Fitting a minibinder to a Chitinophaga four helix bundle protein

A helical surface that mixes hydrocarbon with charge asks a partner to cover its nonpolar side chains without stranding polar groups away from water. The site on this target, a four helix bundle protein from Chitinophaga, is such a surface, with leucine, valine, methionine and phenylalanine lying among lysines and tyrosines.

Target sequence: MHLSLTYQLKILSYLRESLQQQYLRTEQDRKEFRNILLKTCVTLAYCSGMCQNTHVKGVLKKEMTAIFKIYQTTSTENDTYLLKQKGYILGSINASVTIVKTFEEVLEEVS

Starting 80-residue minibinder: DRDRFRALRASTSRSDRARLYDEYLDVAEAQLTAILDALDAADSSDGDDGDAFIALYDRLFDEFVDDVVEILELIYRPPD

Co-folded model of the target and the binder:
């Protein structure tokens, strides 16, 4: 289960939910926000490596890169800026899940 | 780092794998930072070689993706 795209999509859904609940009220919240973003990048990279469709692989790398660039701003930008980026990150996760499900759905039933 | 992950995969406990994953997150963060730093340095060069920049971008991110697949499979693949 841990090595299937099905499991990775479950991880992305968990990360999306965790991100939705972040309001950056404390420094520990900011650390968790950073952790969610980094985990998302690694999960997207793994999905990119496991997908067969070249376009899907490229989209996942692009979304990962965009999220990591936001991750890098977490050390310098204020909470208002980061909370605005939350919408972009959530959209990125949704787009990634959708494209994987669209092109890799048959493989999910075998896992 | 890979040898460390191989040695620890003999342990199949959930807490050991979660710890290895968290340790890998630190490695992955450093790798992605280095990639973006290298791309920024290449982009700051005023050379005319846009094809070389695209090739570097593709190579560095493909290498990162391959590493992620390899390491996560080492962490989560059942022991032999």
């Amino acid at each position: 289960m841990h090595l299937s795209l099905t499991y990775q999509l479950k991880i992305l859904s968990y990360l999306r939910e965790s991100l939705q609940q972040q309001y950056l009220r404390t420094e520990q919240d900011r650390k968790e926000f950073r952790n969610i973003l980094l985990k998302t990048c690694v999960t997207l990279a793994y999905c990119s490596g496991m997908c067969q469709n070249t376009h899907v692989k490229g989209v996942l790398k692009k979304e990962m890169t965009a999220i990591f660039k936001i991750y890098q701003t977490t050390s310098t930008e204020n909470d208002t800026y980061l909370l605005k980026q939350k919408g972009y990150i959530l959209g990125s996760i949704n787009a990634s899940v959708t494209i994987v499900k669209t092109f890799e759905e048959v493989l999910e039933e075998v896992s | 780092d890979r040898d460390r992950f191989r040695a620890l995969r003999a342990s199949t406990s959930r807490s050991d794998r979660a710890r290895l994953y968290d340790e890998y997150l630190d490695v992955a963060e450093a790798q992605l930072t280095a990639i973006l730093d290298a791309l920024d340095a290449a982009d700051s060069s005023d050379g005319d070689d846009g094809d070389a920049f695209i090739a570097l971008y593709d190579r560095l991110f493909d290498e990162f993706v391959d590493d992620v697949v390899e390491i996560l499979e080492l962490i989560y693949r059942p022991p032999d």

All structures and outcomes here come from computer prediction, not from laboratory measurement. Residues belong to the binder unless marked as the target's. At the outset, the binder's second helix lies against target Leu38, Val42 and Phe68, and its third against target Ala45, Tyr46 and Met64. Each mutant is compared with the parent sequence, the best design so far, and its swaps are kept only if it scores above that parent.

Histidine in place of Tyr76, in the third helix, scores level with the parent sequence. Tyrosine rests on target His2 and Leu3, while the smaller ring finds no lasting partner, so those contacts seem to contribute little.

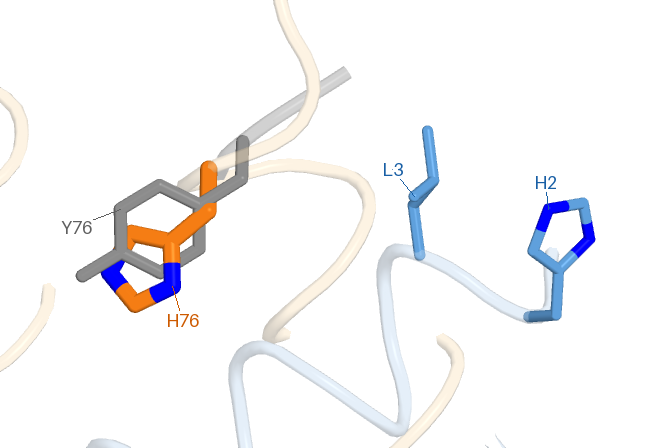
Histidine in place of Tyr76 near target His2 and Leu3, with the old side chain gray, the new one orange and target residues blue. These views use one predicted model apiece and draw its polar contacts as dashes; the text counts only contacts that most of the models share.

Tyrosine in place of Leu25 with isoleucine in place of Leu32, both in the second helix, is computed to be strongly unfavorable. Leu25 covers target Leu38, Lys39 and Val42, and Leu32 meets target Phe68, but the mutant cannot be placed reliably. Either a bulky ring or branching near the backbone could spoil the fit.

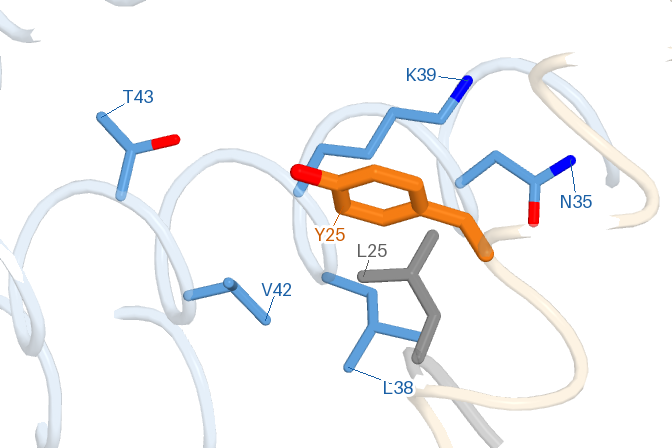
Tyrosine in place of Leu25, with target Leu38, Lys39 and Val42.

Proline in place of Tyr24 with glutamate in place of Tyr57 scores far below the parent. These tyrosines, in the second and third helices, only graze target Val42 and Thr65 respectively, and neither replacement holds a contact. So small a loss explains little, though proline, lacking a backbone amide hydrogen, may disrupt its helix.

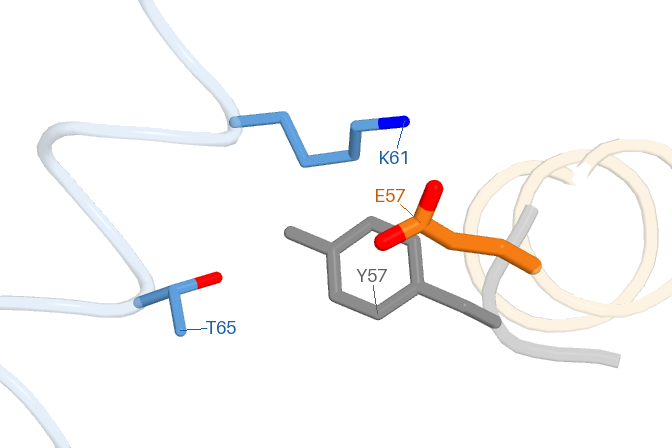
Glutamate in place of Tyr57, with target Lys61 and Thr65.

Tyrosine in place of Leu32 with alanine in place of Phe64 also scores far below the parent. Leu32 meets target Phe68, and the third helix's Phe64 covers target Ala45 and Met64. The mutant has no dependable arrangement, perhaps because one swap crowds the nonpolar center while the other hollows it.

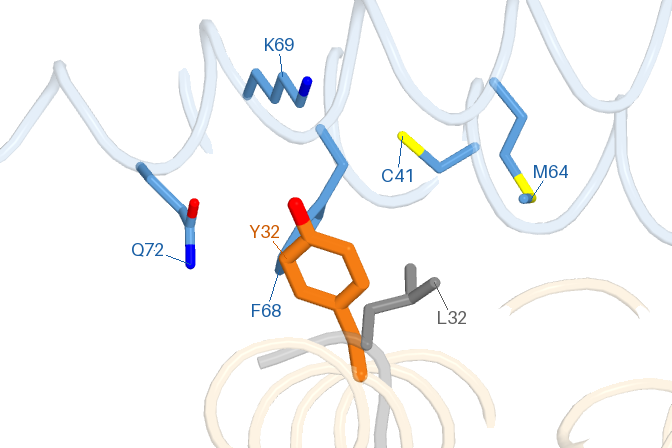
Tyrosine in place of Leu32, laid onto the parent's pose near target Met64 and Phe68.

Glutamine in place of Val69 with aspartate in place of Glu73, both in the third helix, is computed to be favorable. Glutamine keeps valine's contacts with target Tyr46 and Gly49, and aspartate hydrogen bonds to target Tyr46, which glutamate only brushed. Elsewhere Glu29 gains a hydrogen bond to target Tyr71, while Asp62 loses its salt bridge to target Lys61. Polar groups appear to suit this end of the site, although this mutant cannot apportion the credit. Both swaps enter the parent sequence.

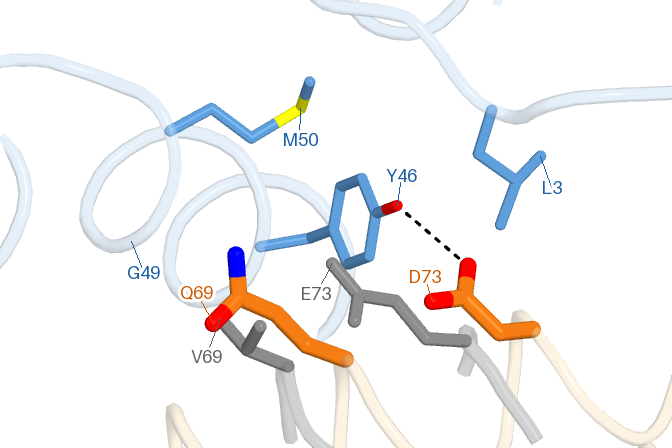
Glutamine in place of Val69 and aspartate in place of Glu73, with target Tyr46, Gly49 and Met50.

Glycine in place of Asp46 with isoleucine in place of Gln69 scores below the new parent. Position 46, in a loop, holds no target contact either way. Isoleucine keeps glutamine's neighbors and adds target Met50, but Glu29 loses its hydrogen bond. The missing amide or a looser loop may be responsible.

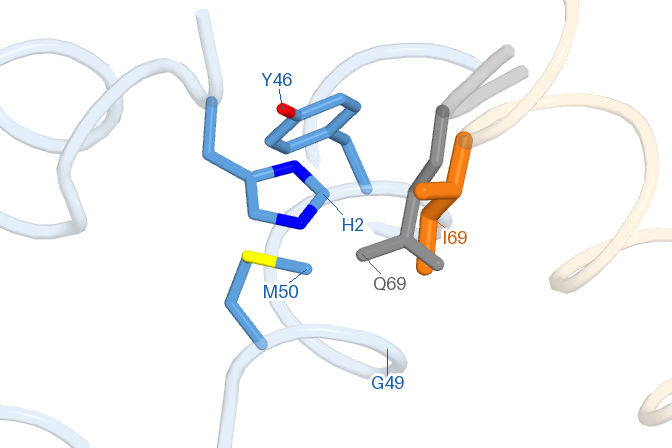
Isoleucine in place of Gln69, with target Tyr46, Gly49 and Met50.

Valine in place of Phe61 with tyrosine in place of Phe64, a turn apart on the third helix, is computed to be very unfavorable. Valine still reaches target Lys61 but loses target Met64, whereas tyrosine keeps that methionine and loses target Val42 and Ala45. Poorer coverage of this nonpolar patch is a likely cost, and burying a hydroxyl may add to it.

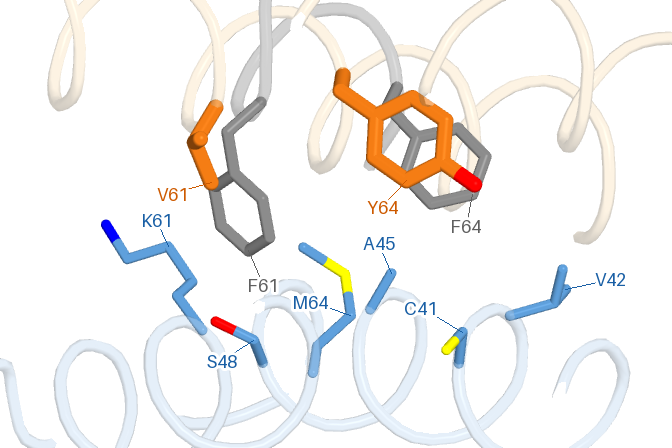
Valine in place of Phe61 and tyrosine in place of Phe64, with target Val42, Ala45, Lys61 and Met64.

Glutamate in place of Asp16 with methionine in place of Leu32, both in the second helix, scores below the parent. Neither acid engages the target. Methionine retains target Cys41 and Phe68 but gives up target Met64, suggesting that leucine's compact fork fills this space better than a flexible chain.

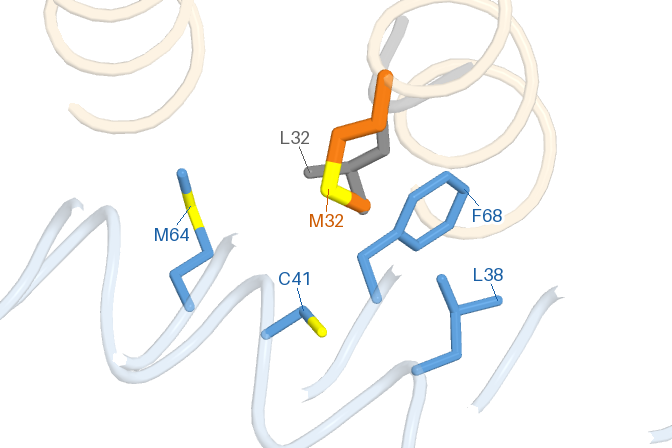
Methionine in place of Leu32, with target Cys41, Met64 and Phe68.

With threonine in place of Ala28 in the second helix and glutamine in place of Leu72 in the third, the mutant scores far below the parent. Both new residues lie against target Val42, and glutamine keeps leucine's contact with target Tyr46, so lost contacts are not the explanation. Polar groups pressed against valine may shed water without gaining hydrogen bonds.

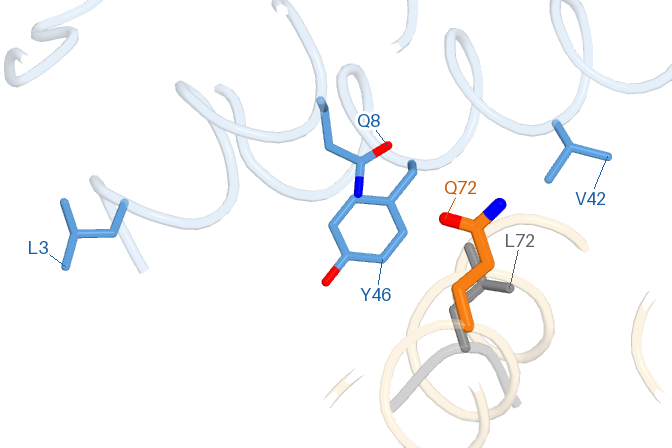
Glutamine in place of Leu72, with target Val42 and Tyr46.

Asparagine in place of Asp40, in the second helix, is computed to be neutral. Neither side chain maintains contact with the target, so this charge seems dispensable.

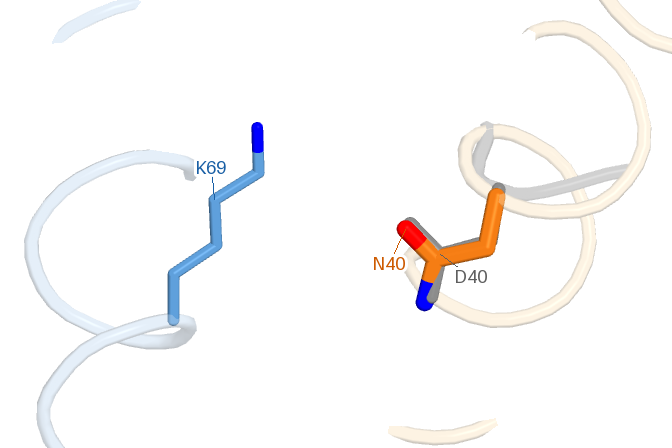
Asparagine in place of Asp40, with target Lys69.

Aspartate in place of Tyr21 with serine in place of Gln69 scores far below the parent. Tyr21, in the second helix, lies along target Lys39, and Gln69 covers target Tyr46 and Gly49. The mutant's placement is uncertain, and either shortened side chain may fail to reach its partners.

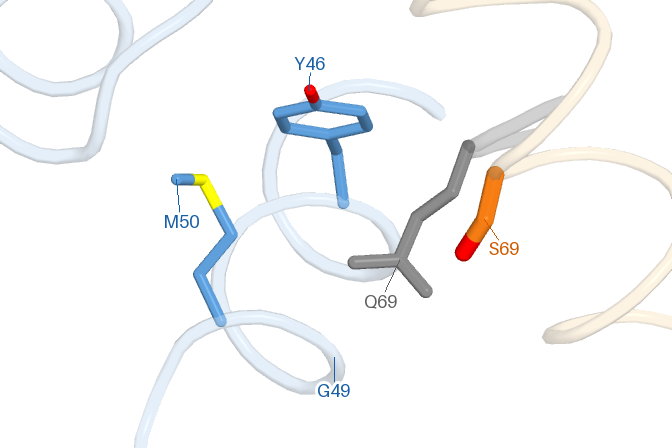
Serine in place of Gln69, laid onto the parent's pose near target Tyr46, Gly49 and Met50.

Methionine in place of Glu29, in the second helix, is computed to be strongly unfavorable. Glutamate lies against target Leu38, Phe68 and Tyr71 while its carboxylate pairs with target Arg34 and hydrogen bonds to that tyrosine. With methionine, no convincing complex emerges. It offers comparable length without the charge, which points to the carboxylate as the important feature.

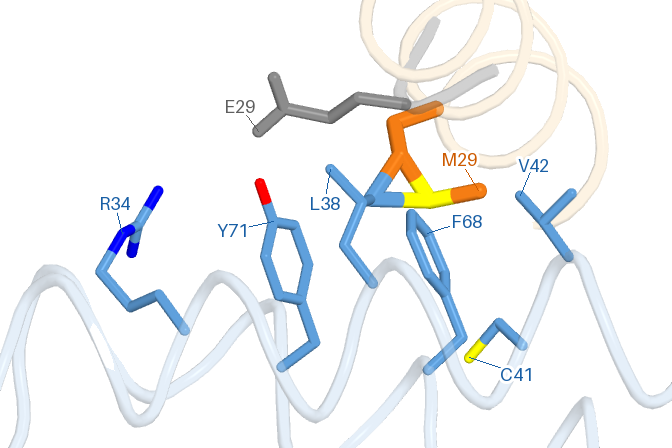
Methionine in place of Glu29, with target Arg34, Leu38, Phe68 and Tyr71.

Isoleucine in place of Arg4, in the first helix, scores above the parent. Neither residue holds a target contact, yet Tyr21 and Leu72 now reach target Val42, and Asp22 forms a salt bridge with target Lys39. The effect is presumably indirect, perhaps through how the binder's helices settle together. Ile4 joins the parent sequence.

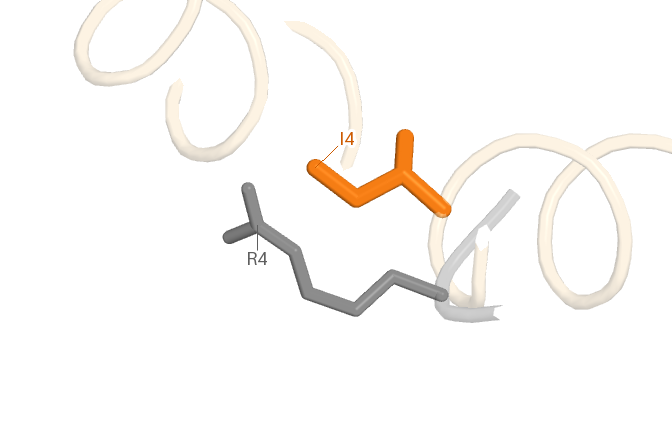
Isoleucine in place of Arg4, with no target residue near enough to draw.

Phenylalanine in place of Val65, in the third helix, is computed to be unfavorable. The ring keeps valine's contact with target Ala45 and extends to target Lys61 and Met64. However, Tyr21 leaves target Val42, Leu36 leaves target Thr65, and the Asp22 salt bridge breaks. Extra bulk here may unseat the neighboring helix.

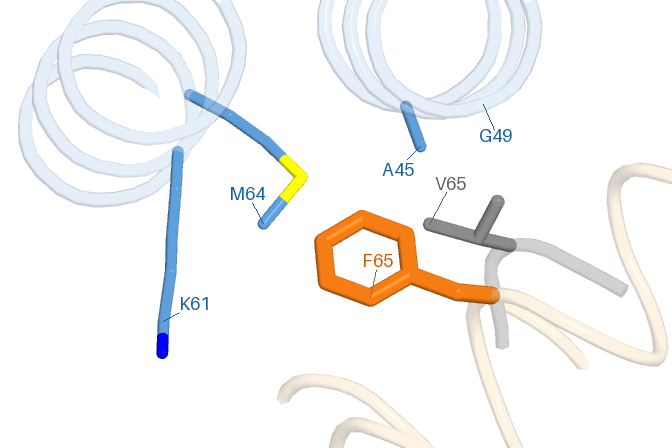
Phenylalanine in place of Val65, with target Ala45, Lys61 and Met64.

Valine in place of Gln69, restoring the starting residue, scores below the parent. Valine touches target Tyr46, Gly49 and Met50 but cannot reproduce the hydrogen bond that glutamine makes in this parent to the backbone of target Gly49. The Asp22 salt bridge also goes. This lone swap shows that glutamine contributes in its own right, probably through its amide.

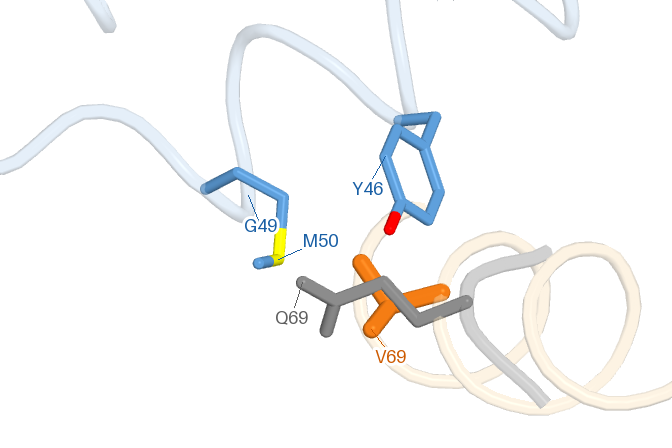
Valine in place of Gln69, with target Tyr46, Gly49 and Met50.

Glutamate in place of Tyr24 with histidine in place of Val65 is computed to be very unfavorable. In the parent, Tyr24 skims target Val42 and Val65 sits on target Ala45, whereas the mutant has no trustworthy pose. Added charge or polar bulk beside these nonpolar residues could account for it.

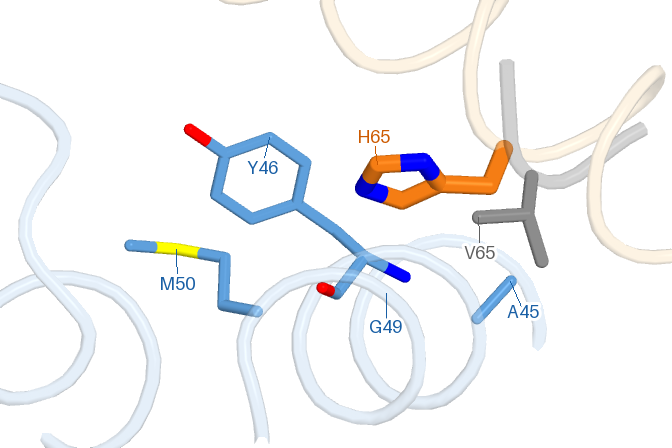
Histidine in place of Val65, with target Ala45, Tyr46 and Gly49.

Arginine in place of Tyr21 with leucine in place of Phe61 scores far below the parent. Arginine abandons target Lys39 and Val42, possibly repelled by the lysine, and the Asp22 salt bridge disappears. Leucine, like valine earlier, keeps target Lys61 but loses target Met64. Either swap could dominate.

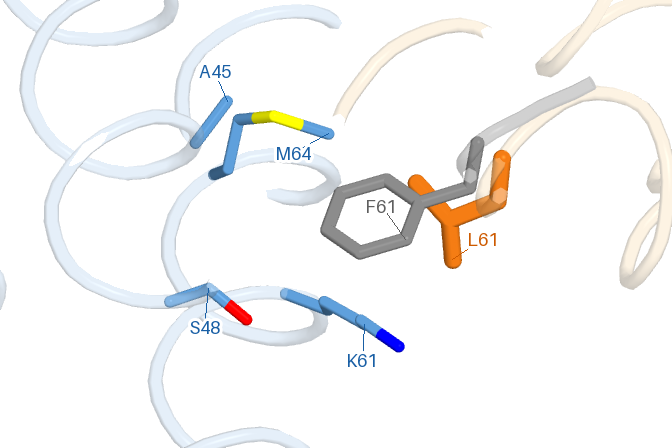
Leucine in place of Phe61, with target Lys61 and Met64.

Glutamate in place of Tyr57 with tryptophan in place of Phe61 is computed to be unfavorable. Tryptophan preserves phenylalanine's contacts with target Lys61 and Met64. Glutamate forfeits tyrosine's contact with that lysine and its hydrogen bond to target Thr65, and forms no salt bridge in return. That loss is a plausible cause, though the larger ring may share the blame.

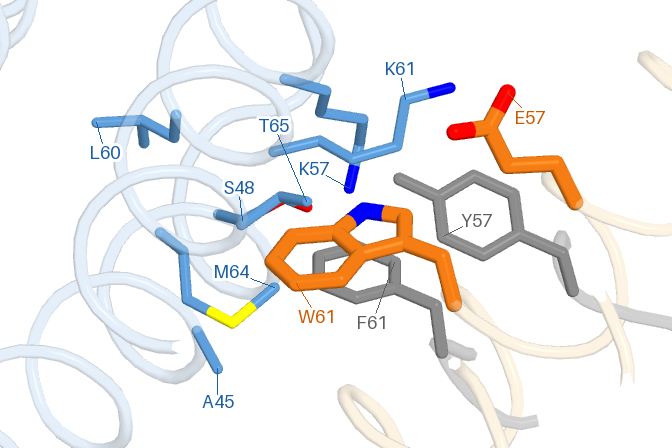
Glutamate in place of Tyr57 and tryptophan in place of Phe61, with target Lys61, Met64 and Thr65.

Leucine in place of Thr33, in the second helix, scores about the same as the parent and is not kept. Leucine settles onto target Phe68, which threonine hardly reaches, while Leu36 trades target Thr65 for target Gln72. More hydrocarbon here brings no evident net gain.

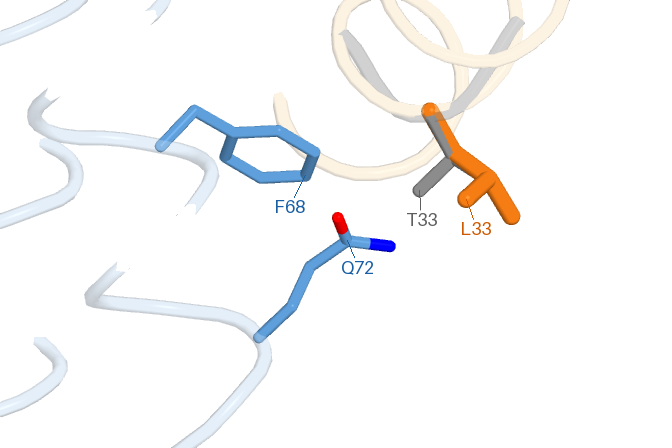
Leucine in place of Thr33, with target Phe68 and Gln72.

The best design overall carries Ile4, Gln69 and Asp73. It scores far above the starting design, and its interface is predicted with confidence.

Final sequence: DRDIFRALRASTSRSDRARLYDEYLDVAEAQLTAILDALDAADSSDGDDGDAFIALYDRLFDEFVDDVQEILDLIYRPPD

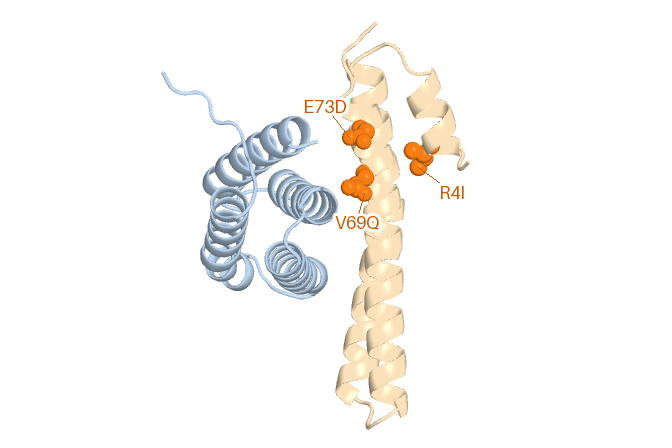
The whole final complex, with the target pale blue, the binder pale orange and side chains that differ from the start as orange spheres.

Against this target, the predictions favor a closely fitted nonpolar center. Leucines at binder positions 25, 32 and 36 cover the stretch from target Leu38 to target Phe68, and phenylalanines at 61 and 64 meet target Met64. A small valine at 65 suits target Ala45, while Val68 and Leu72 cover target Val42 and Tyr46. Much of this evidence comes from paired swaps, and for Leu36 and Val68 from modelled contacts alone.

Around that center they favor polar groups with specific partners: glutamate at 29 for target Tyr71, glutamine at 69 for the backbone of target Gly49, and aspartate at 73 for target Tyr46. Target Lys39 and Lys61 each receive a tyrosine and an acid, from Tyr21 with Asp22 and from Tyr57 with Asp58. Away from the interface, isoleucine is preferred to arginine at 4. The predictions disfavor hydrocarbon at 29 or 69 and bulk at 65. Less certainly, they argue against smaller side chains at 61 and 64, charges replacing the tyrosines at 21, 24 and 57, proline within the second helix, and polar groups against target Val42.